Side-chain changes in a minibinder against Streptomyces chorismate mutase

An arginine, set in a loop between another arginine and an isoleucine, marks one end of this site on Streptomyces chorismate mutase. The rest is largely helical and mixes charged with hydrophobic side chains. All structures and binding outcomes here are computed, and none comes from an experiment.

Target sequence: MPDPTTTNPTPSATPSPAADTTGARTPEAAELIGGARERIDALDERIIGLVQERMAVSAAVQRARMTSGGRRIHLSRENEILGHYREALGRPGTALAMTLLELSRGRA

Starting binder: SEREDLEEALEKLRKDYTYNYDLRKALEASPKGSADAIALAAMLYSYFLKRYHEVKAMYDALQ

Predicted structure:
Amino acid sequence: MPDPTTTNPTPSATPSPAADTTGARTPEAAELIGGARERIDALDERIIGLVQERMAVSAAVQRARMTSGGRRIHLSRENEILGHYREALGRPGTALAMTLLELSRGRA
Amino acid sequence: SEREDLEEALEKLRKDYTYNYDLRKALEASPKGSADAIALAAMLYSYFLKRYHEVKAMYDALQ
Repeated sequence: MPDPTTTNPTPSATPSPAADTTGARTPEAAELIGGARERIDALDERIIGLVQERMAVSAAVQRARMTSGGRRIHLSRENEILGHYREALGRPGTALAMTLLELSRGRA
Repeated sequence: SEREDLEEALEKLRKDYTYNYDLRKALEASPKGSADAIALAAMLYSYFLKRYHEVKAMYDALQ
């Protein structure tokens, strides 16, 4: 069996810039962490977009309620949301829901 | 009326923050009280108390 060796240049042993920015000590770990960070960044963009959409929908619901002469404050709904996030994500989920409710009430 | 709606909300909020205040105290006195349950009750107490003050400000503004 002659020669399975096809000459490809061996990749350089020089650490990549990704290794420096990830805190990893090997190029292999740096690539893995860099890839995972890219996926996390993409998820964060989606989460932010969903939160903004939730704020817009909540504002539309509030306008409809006020226009119909309905209640300005709807606490049973707030409690349902707190419970839903707690059931899905535990105590940190309750804190997240509190923040989402605050964002929906507006800061201005 | 908006006044009556806000009064109802204030009463519900008062009950909610009082419940969580009392729940936290009961959990702290229990040998089986969980640290996570204690923290959750404290967090809910603070949230409902803050909401009470926010709604109270709306109510007072009707004067």

The binder has 63 residues, so every residue numbered higher belongs to the target. Its helix 1 lies along target Arg71, Arg72, Ile73 and Leu75, while helix 2 runs from target Arg91 across Met98 and back toward the loop. Each step changes the reference, meaning the best design so far.

Step 1. With p.Asp5Glu, p.Leu44Ile, p.Phe48Leu and p.Met58Ile, predicted binding is reduced. Glu5 keeps the salt bridge to target Arg71, but helix 2 gives up packing. Leu48 loses the ring's contacts with Asn79 and Leu82, Ile44 only grazes Met98, and Ile58 no longer reaches Ile73. Thinner hydrophobic contact is a plausible cause, and the starting design remains the reference.

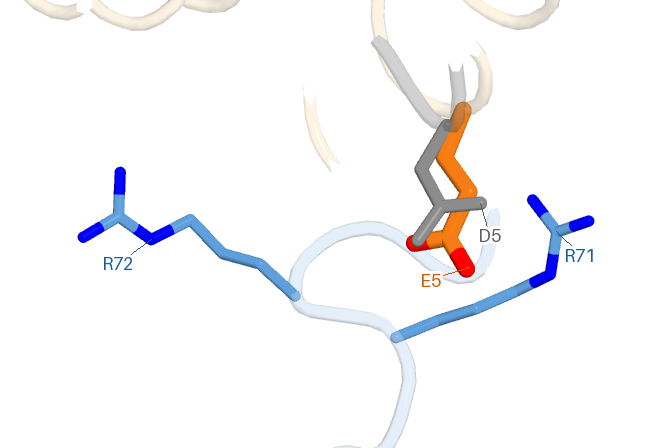
Binder change p.Asp5Glu near target Arg71 and Arg72, with the old side chain gray, the new one orange and target residues blue. Here and below, any dashes link polar atoms that lie close in one sampled model; the text counts only contacts that most of the models share.

Step 2. The changes p.Asp5Glu, p.Met43Gln and p.Phe48Tyr bring a predicted gain. This time Glu5 trades its salt bridge for hydrogen bonds to the backbone of target Arg72 and Ile73. Tyr48 keeps an aromatic ring and hydrogen-bonds to Asn79. Gln43 touches only Met98, whereas methionine also met Arg91, Thr94 and Ala95. The new hydrogen bonds may outweigh that lost packing, and all three changes are carried forward.

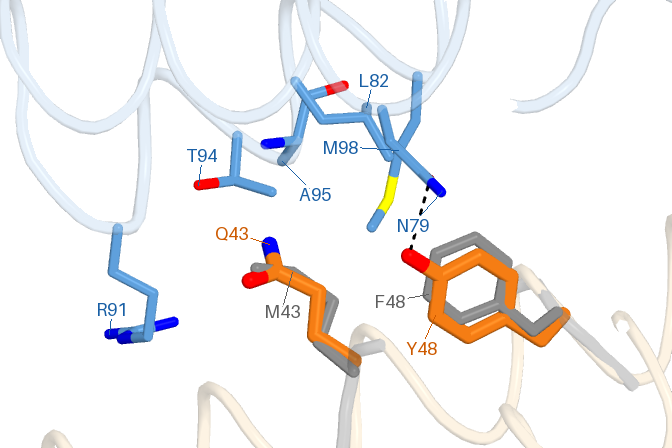
Changes p.Met43Gln and p.Phe48Tyr among target Asn79, Leu82, Arg91, Thr94, Ala95 and Met98.

Step 3. Combining p.Glu8Lys, p.Ala39Gly and p.Tyr48Leu gives a much poorer predicted binder. Lys8 puts a positive charge where glutamate paired with target Arg71. Gly39 lacks the methyl group that rested against Arg91, and glycine tends to destabilize helices. Leu48 cannot hydrogen-bond to Asn79 and again makes no lasting contact. None is kept.

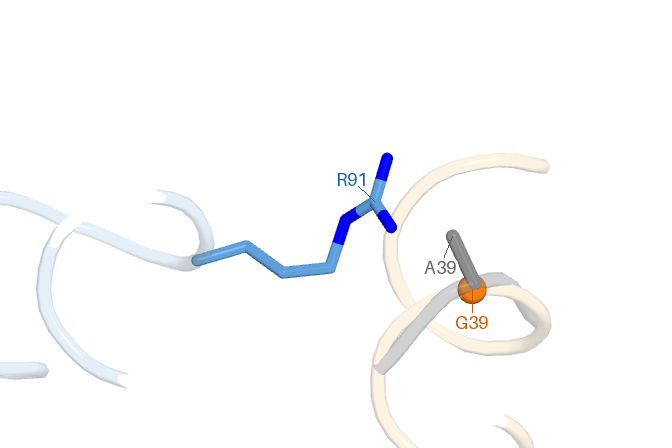
Change p.Ala39Gly beside target Arg91.

Step 4. The set p.Glu5Tyr, p.Asp36Gln, p.Leu40Ile and p.Arg51Asn causes a large predicted loss. The variant cannot be placed reliably, so only the former contacts offer clues. Asp36 paired with target Arg91, Arg51 paired with Glu78, and Glu5 held the loop backbone. Removing these charged groups together may leave too little to anchor the binder, and the reference stands.

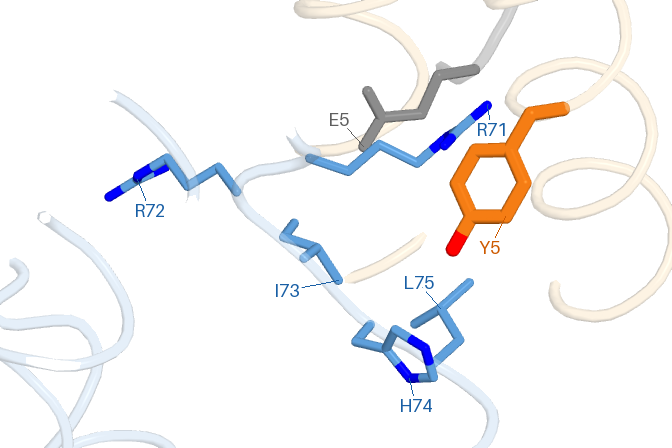
Change p.Glu5Tyr with target Arg71, Arg72, Ile73, His74 and Leu75.

Step 5. Predicted binding is improved by p.Leu6Tyr, p.Leu10Met, p.Asp36Glu and p.Leu40Ser. Leu6 hardly reached target Ile73, but the larger Tyr6 lies against both Arg72 and Ile73. Glu36 preserves the salt bridge to Arg91. Ser40 exchanges leucine's packing for a hydrogen bond to Arg86, while binder Gln43 gains contact with Arg91 and Thr94. Met10 stays off the interface. The credit cannot be divided, and all four enter the reference.

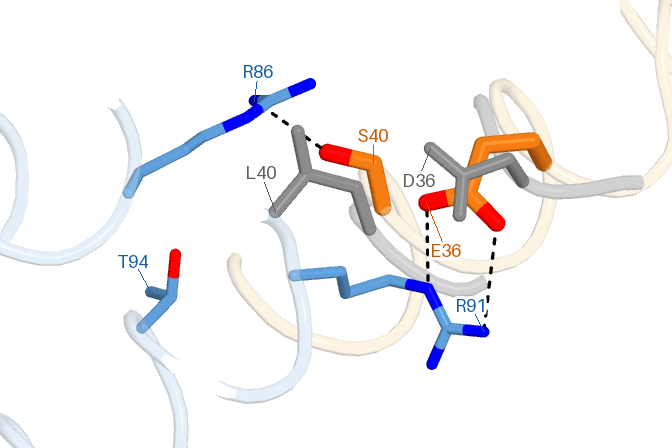
Changes p.Leu40Ser and p.Asp36Glu near target Arg86, Arg91 and Thr94.

Step 6. Together, p.Glu2Asp, p.Glu36Asp and p.Ser40Ile are expected to reduce affinity. The shorter acids keep their salt bridges to target Arg72 and Arg91 but stop packing against those arginines. Ile40 replaces the hydrogen bond to Arg86 with nonpolar contact, and binder Gln43 loses Thr94 and Met98. Side-chain length may matter as well as charge, and the reference is retained.

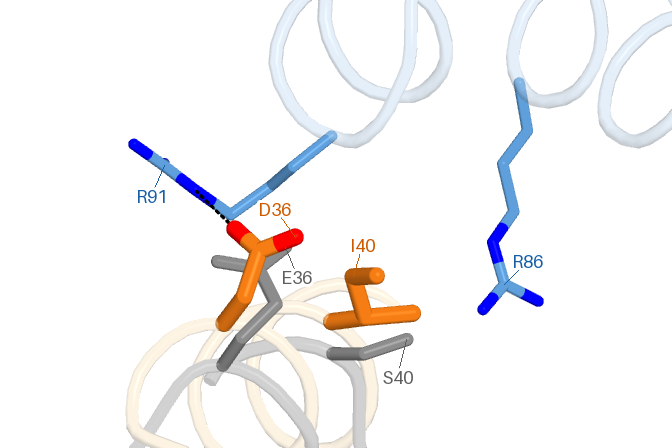
Changes p.Ser40Ile and p.Glu36Asp near target Arg86 and Arg91.

Step 7. After p.Glu36Ile, p.Gln43Lys and p.Glu54Ser, predicted binding is sharply reduced. No dependable complex emerges. In the reference, Glu36 and Glu54 pair with target Arg91 and Arg105, and Gln43 hydrogen-bonds to the Arg91 backbone. Removing two acids while adding a lysine near Arg91 probably spoils the charge match. The changes are dropped.

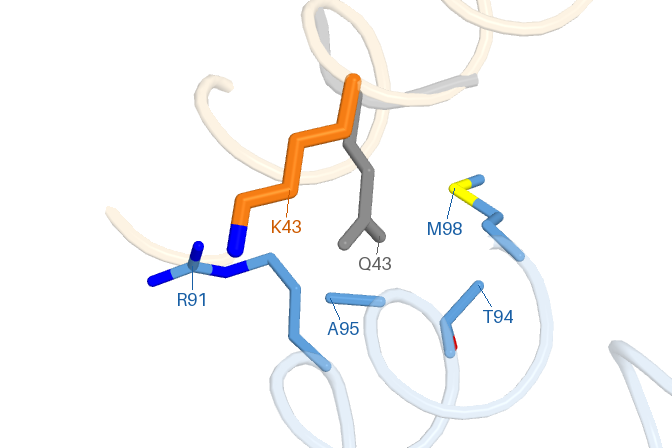
Change p.Gln43Lys, overlaid on the earlier design's pose, with target Arg91, Thr94, Ala95 and Met98.

Step 8. A large predicted loss follows p.Glu2Gln, p.Ala39Gln and p.Arg51Tyr. The binder's position is uncertain, but neutral Gln2 and Tyr51 cannot reproduce the salt bridges to target Arg72 and Glu78. Gln39 also needs more room than the alanine beside Arg91. Any of these could contribute, and the reference stays.

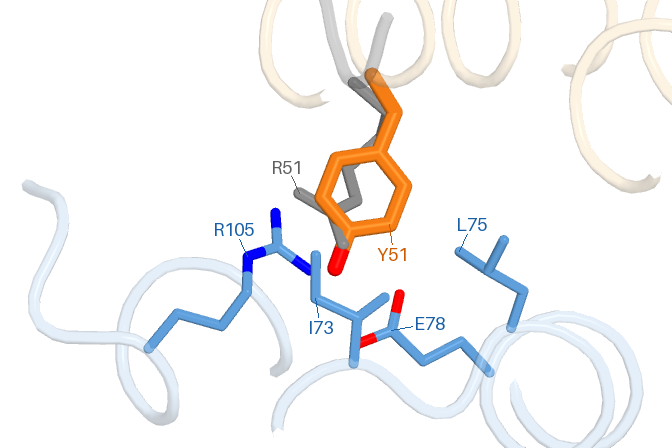
Change p.Arg51Tyr among target Ile73, Leu75, Glu78 and Arg105.

Step 9. The variant with p.Glu2Leu, p.Glu5Ala, p.Leu13Phe and p.Leu44Met is a far poorer predicted binder. It has no trustworthy placement. Two acids that engaged the target's arginine loop are gone, which seems the likeliest cause. Phe13 also enlarges a side chain that rested on Leu75, whereas Leu44 had little contact to lose. Nothing is adopted.

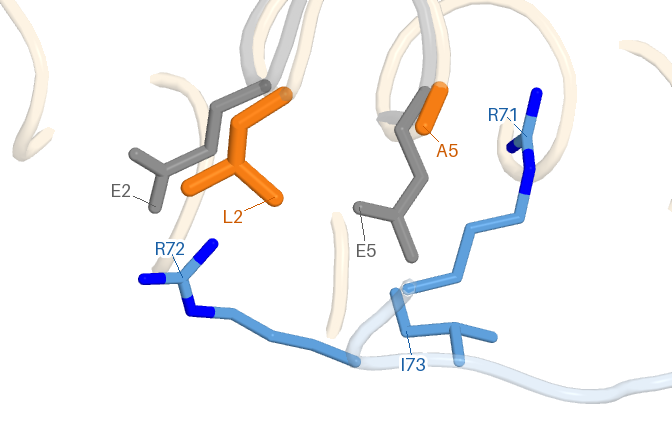
Changes p.Glu5Ala and p.Glu2Leu, overlaid on the earlier design's pose, with target Arg71, Arg72 and Ile73.

Step 10. With p.Glu2Leu, p.Glu5Tyr and p.Ala39Ser, affinity is expected to fall steeply. Leu2 forfeits the salt bridge to target Arg72. Tyr5 hydrogen-bonds to the Ile73 backbone but no longer to that of Arg72, and Ser39 loses touch with Arg91. Unchanged binder residues suffer too, as Tyr6 leaves Arg72 and Glu8 parts from Arg71. Helix 1 appears to loosen its hold on the loop, and the variant is set aside.

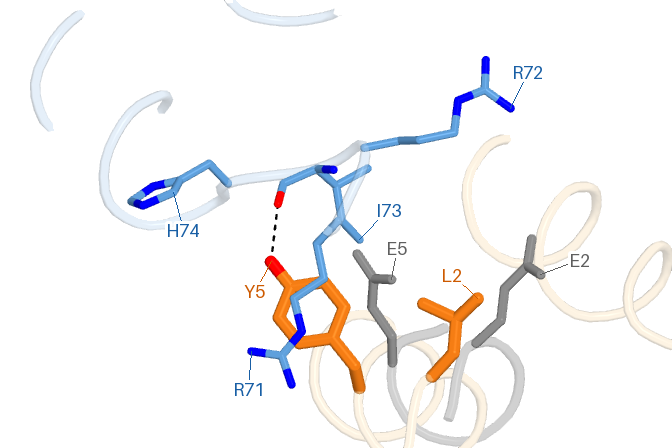
Changes p.Glu5Tyr and p.Glu2Leu with target Arg71, Arg72, Ile73 and His74.

Step 11. Introducing p.Glu5Met, p.Leu44Phe and p.Glu54Asp greatly reduces predicted binding. Met5 touches target Ile73 but makes neither backbone hydrogen bond. Asp54 keeps its charge yet loses the salt bridge to Arg105, presumably because it is too short. Phe44 adds packing against Thr94 and Met98, apparently too little to compensate. The reference holds.

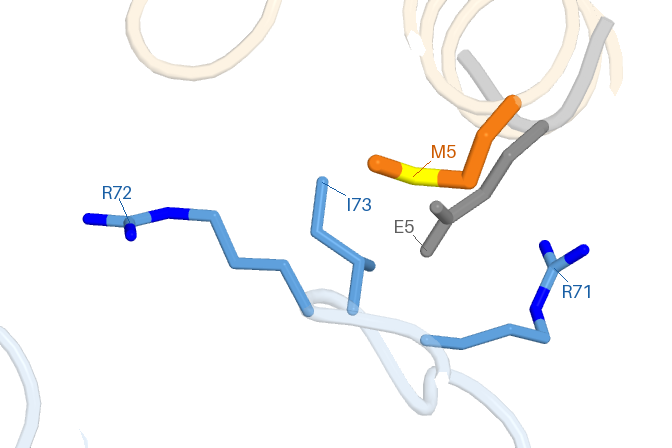
Change p.Glu5Met beside target Arg71, Arg72 and Ile73.

Step 12. The changes p.Glu11Ala, p.Lys12Gln and p.Ser46Lys are expected to enhance affinity. Gln12 rests on target Leu75 just as lysine did, and positions 11 and 46 have no lasting target contact before or after. The contacts do not explain this result. All three changes are carried forward.

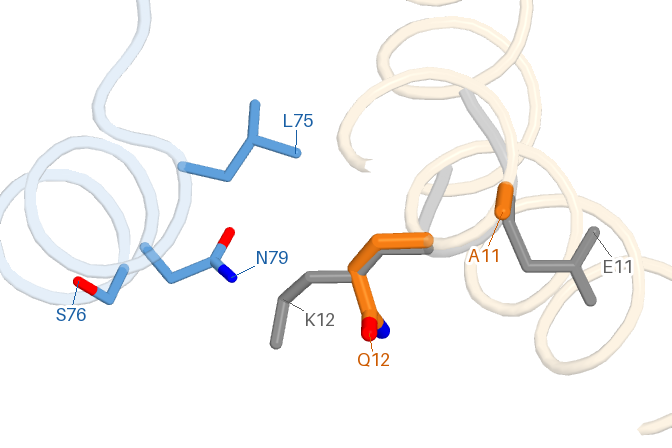
Changes p.Lys12Gln and p.Glu11Ala with target Leu75, Ser76 and Asn79.

Step 13. For p.Glu2Ala, p.Tyr47Ala, p.Lys50Leu and p.Arg51Lys, the result is a large predicted loss. No reliable binding arrangement is found. Tyr47 had hydrogen-bonded to target Glu78 while covering Leu82 and Met98, and alanine can do neither. Ala2 and Leu50 cannot form the salt bridges to Arg72 and Glu102. With so much removed, the milder change to Lys51 cannot be judged alone, and none is retained.

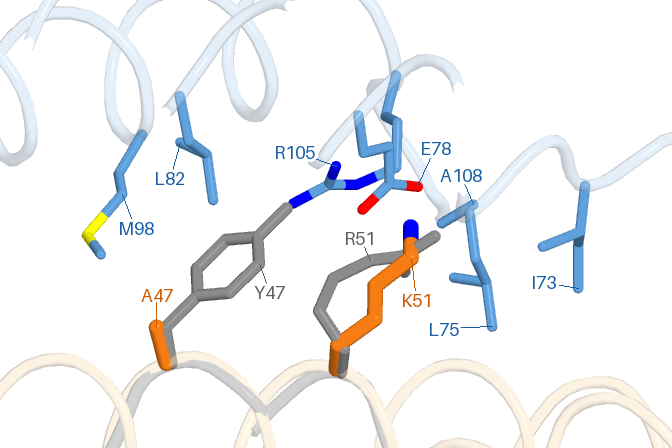
Changes p.Arg51Lys and p.Tyr47Ala, overlaid on the earlier design's pose, with target residues including Glu78, Leu82, Met98 and Arg105.

Step 14. With p.Asp22Asn, p.Ser30Asp and p.Leu44Tyr, predicted binding is essentially unchanged. Position 22 in helix 1 and position 30 in a binder loop make no lasting target contact. Tyr44 settles against target Thr94, which leucine only brushed. A ring seems tolerated here without clear benefit, so the reference is kept.

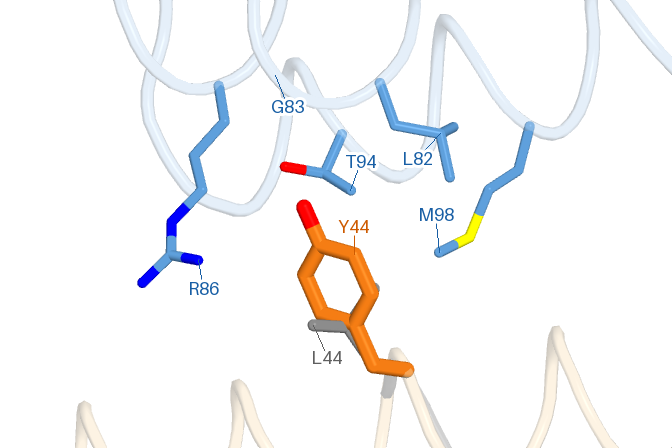
Change p.Leu44Tyr among target Leu82, Gly83, Arg86, Thr94 and Met98.

Step 15. Making p.Tyr6Ser, p.Ala9Ser and p.Leu44Arg yields a poorer predicted binder. In the reference, Tyr6 hydrogen-bonds to target Arg72 and lies against Arg72 and Ile73, and serine loses all of this. Ser9 still meets Ile73, Arg44 reaches Leu82, and binder Glu36 gains a salt bridge to Arg86. The missing ring is a likely cause, though it is not tested alone. The changes are discarded.

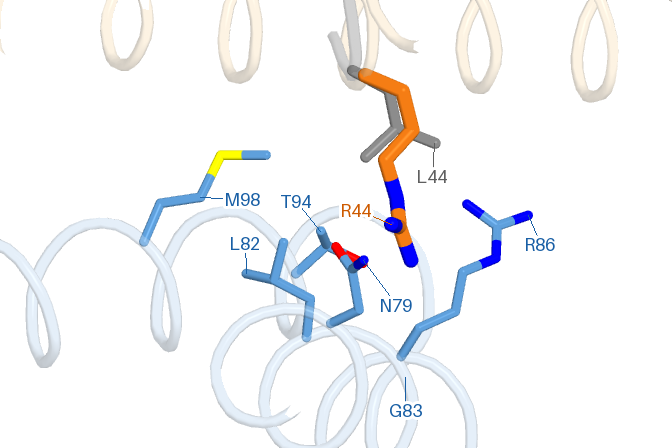
Change p.Leu44Arg with target Asn79, Leu82, Gly83, Arg86, Thr94 and Met98.

Step 16. Predicted binding is strongly reduced by p.Leu13Ala, p.Ala39Lys, p.Ser40Phe and p.Glu54Asp. The modelled complex is too uncertain to read. Ala13 shortens the side chain that met target Leu75, and Asp54 shortens the one that reached Arg105 and Ala108. Lys39 and Phe40 bring positive charge and bulk next to Arg91, where they may repel or crowd it. The reference does not change.

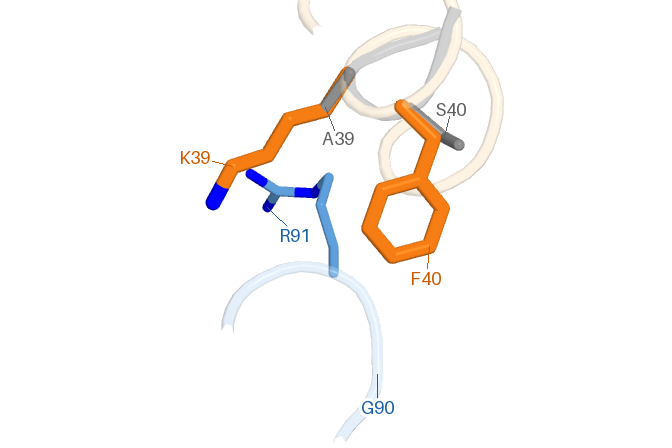
Changes p.Ser40Phe and p.Ala39Lys, overlaid on the earlier design's pose, with target Gly90 and Arg91.

The best design is the one from step 12, which also carries the changes from steps 2 and 5. It is a far better predicted binder than the start, and its interface is modelled with confidence.

Final binder: SEREEYEEAMAQLRKDYTYNYDLRKALEASPKGSAEAIASAAQLYKYYLKRYHEVKAMYDALQ

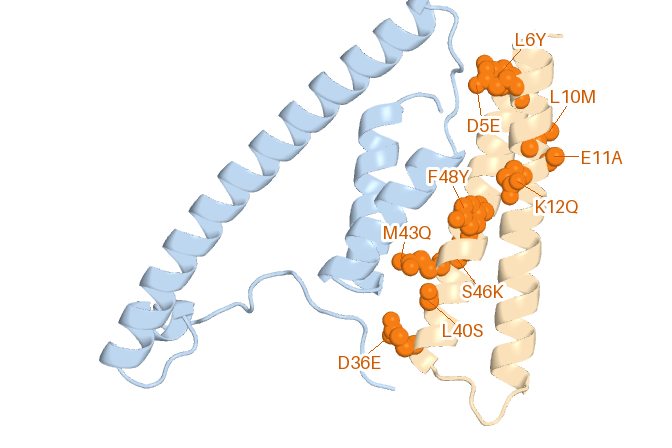
The whole final complex, with the target pale blue, the binder pale orange and side chains that differ from the start as orange spheres.

Because changes always come in groups, the preferences at single positions are inferences. At the target's arginine loop, the predictions favor binder glutamates: Glu2 pairs with Arg72, Glu8 pairs with Arg71, and Glu5 hydrogen-bonds to the backbone. Tyr6 adds a ring against Arg72 and Ile73. Binder Ala9 and Val55 also meet Ile73, while Gln12 and Leu13 cover Leu75.

On helix 2, the predictions favor Glu36, a small Ala39 and a hydrogen-bonding Gln43 around target Arg91. Serine is favored at position 40, although its bond to Arg86 does not persist in the final model. Binder Tyr47 covers Leu82 and Met98 and bonds to Glu78, while Tyr48 bonds to Asn79. Binder Lys50, Arg51 and Glu54 supply opposite charges for target Glu102, Glu78 and Arg105, respectively.

The predictions argue against neutralizing, reversing or shortening these charged side chains, replacing the interface tyrosines with smaller residues, or crowding Arg91. Extra bulk at position 44 brings no predicted gain in the combinations tried.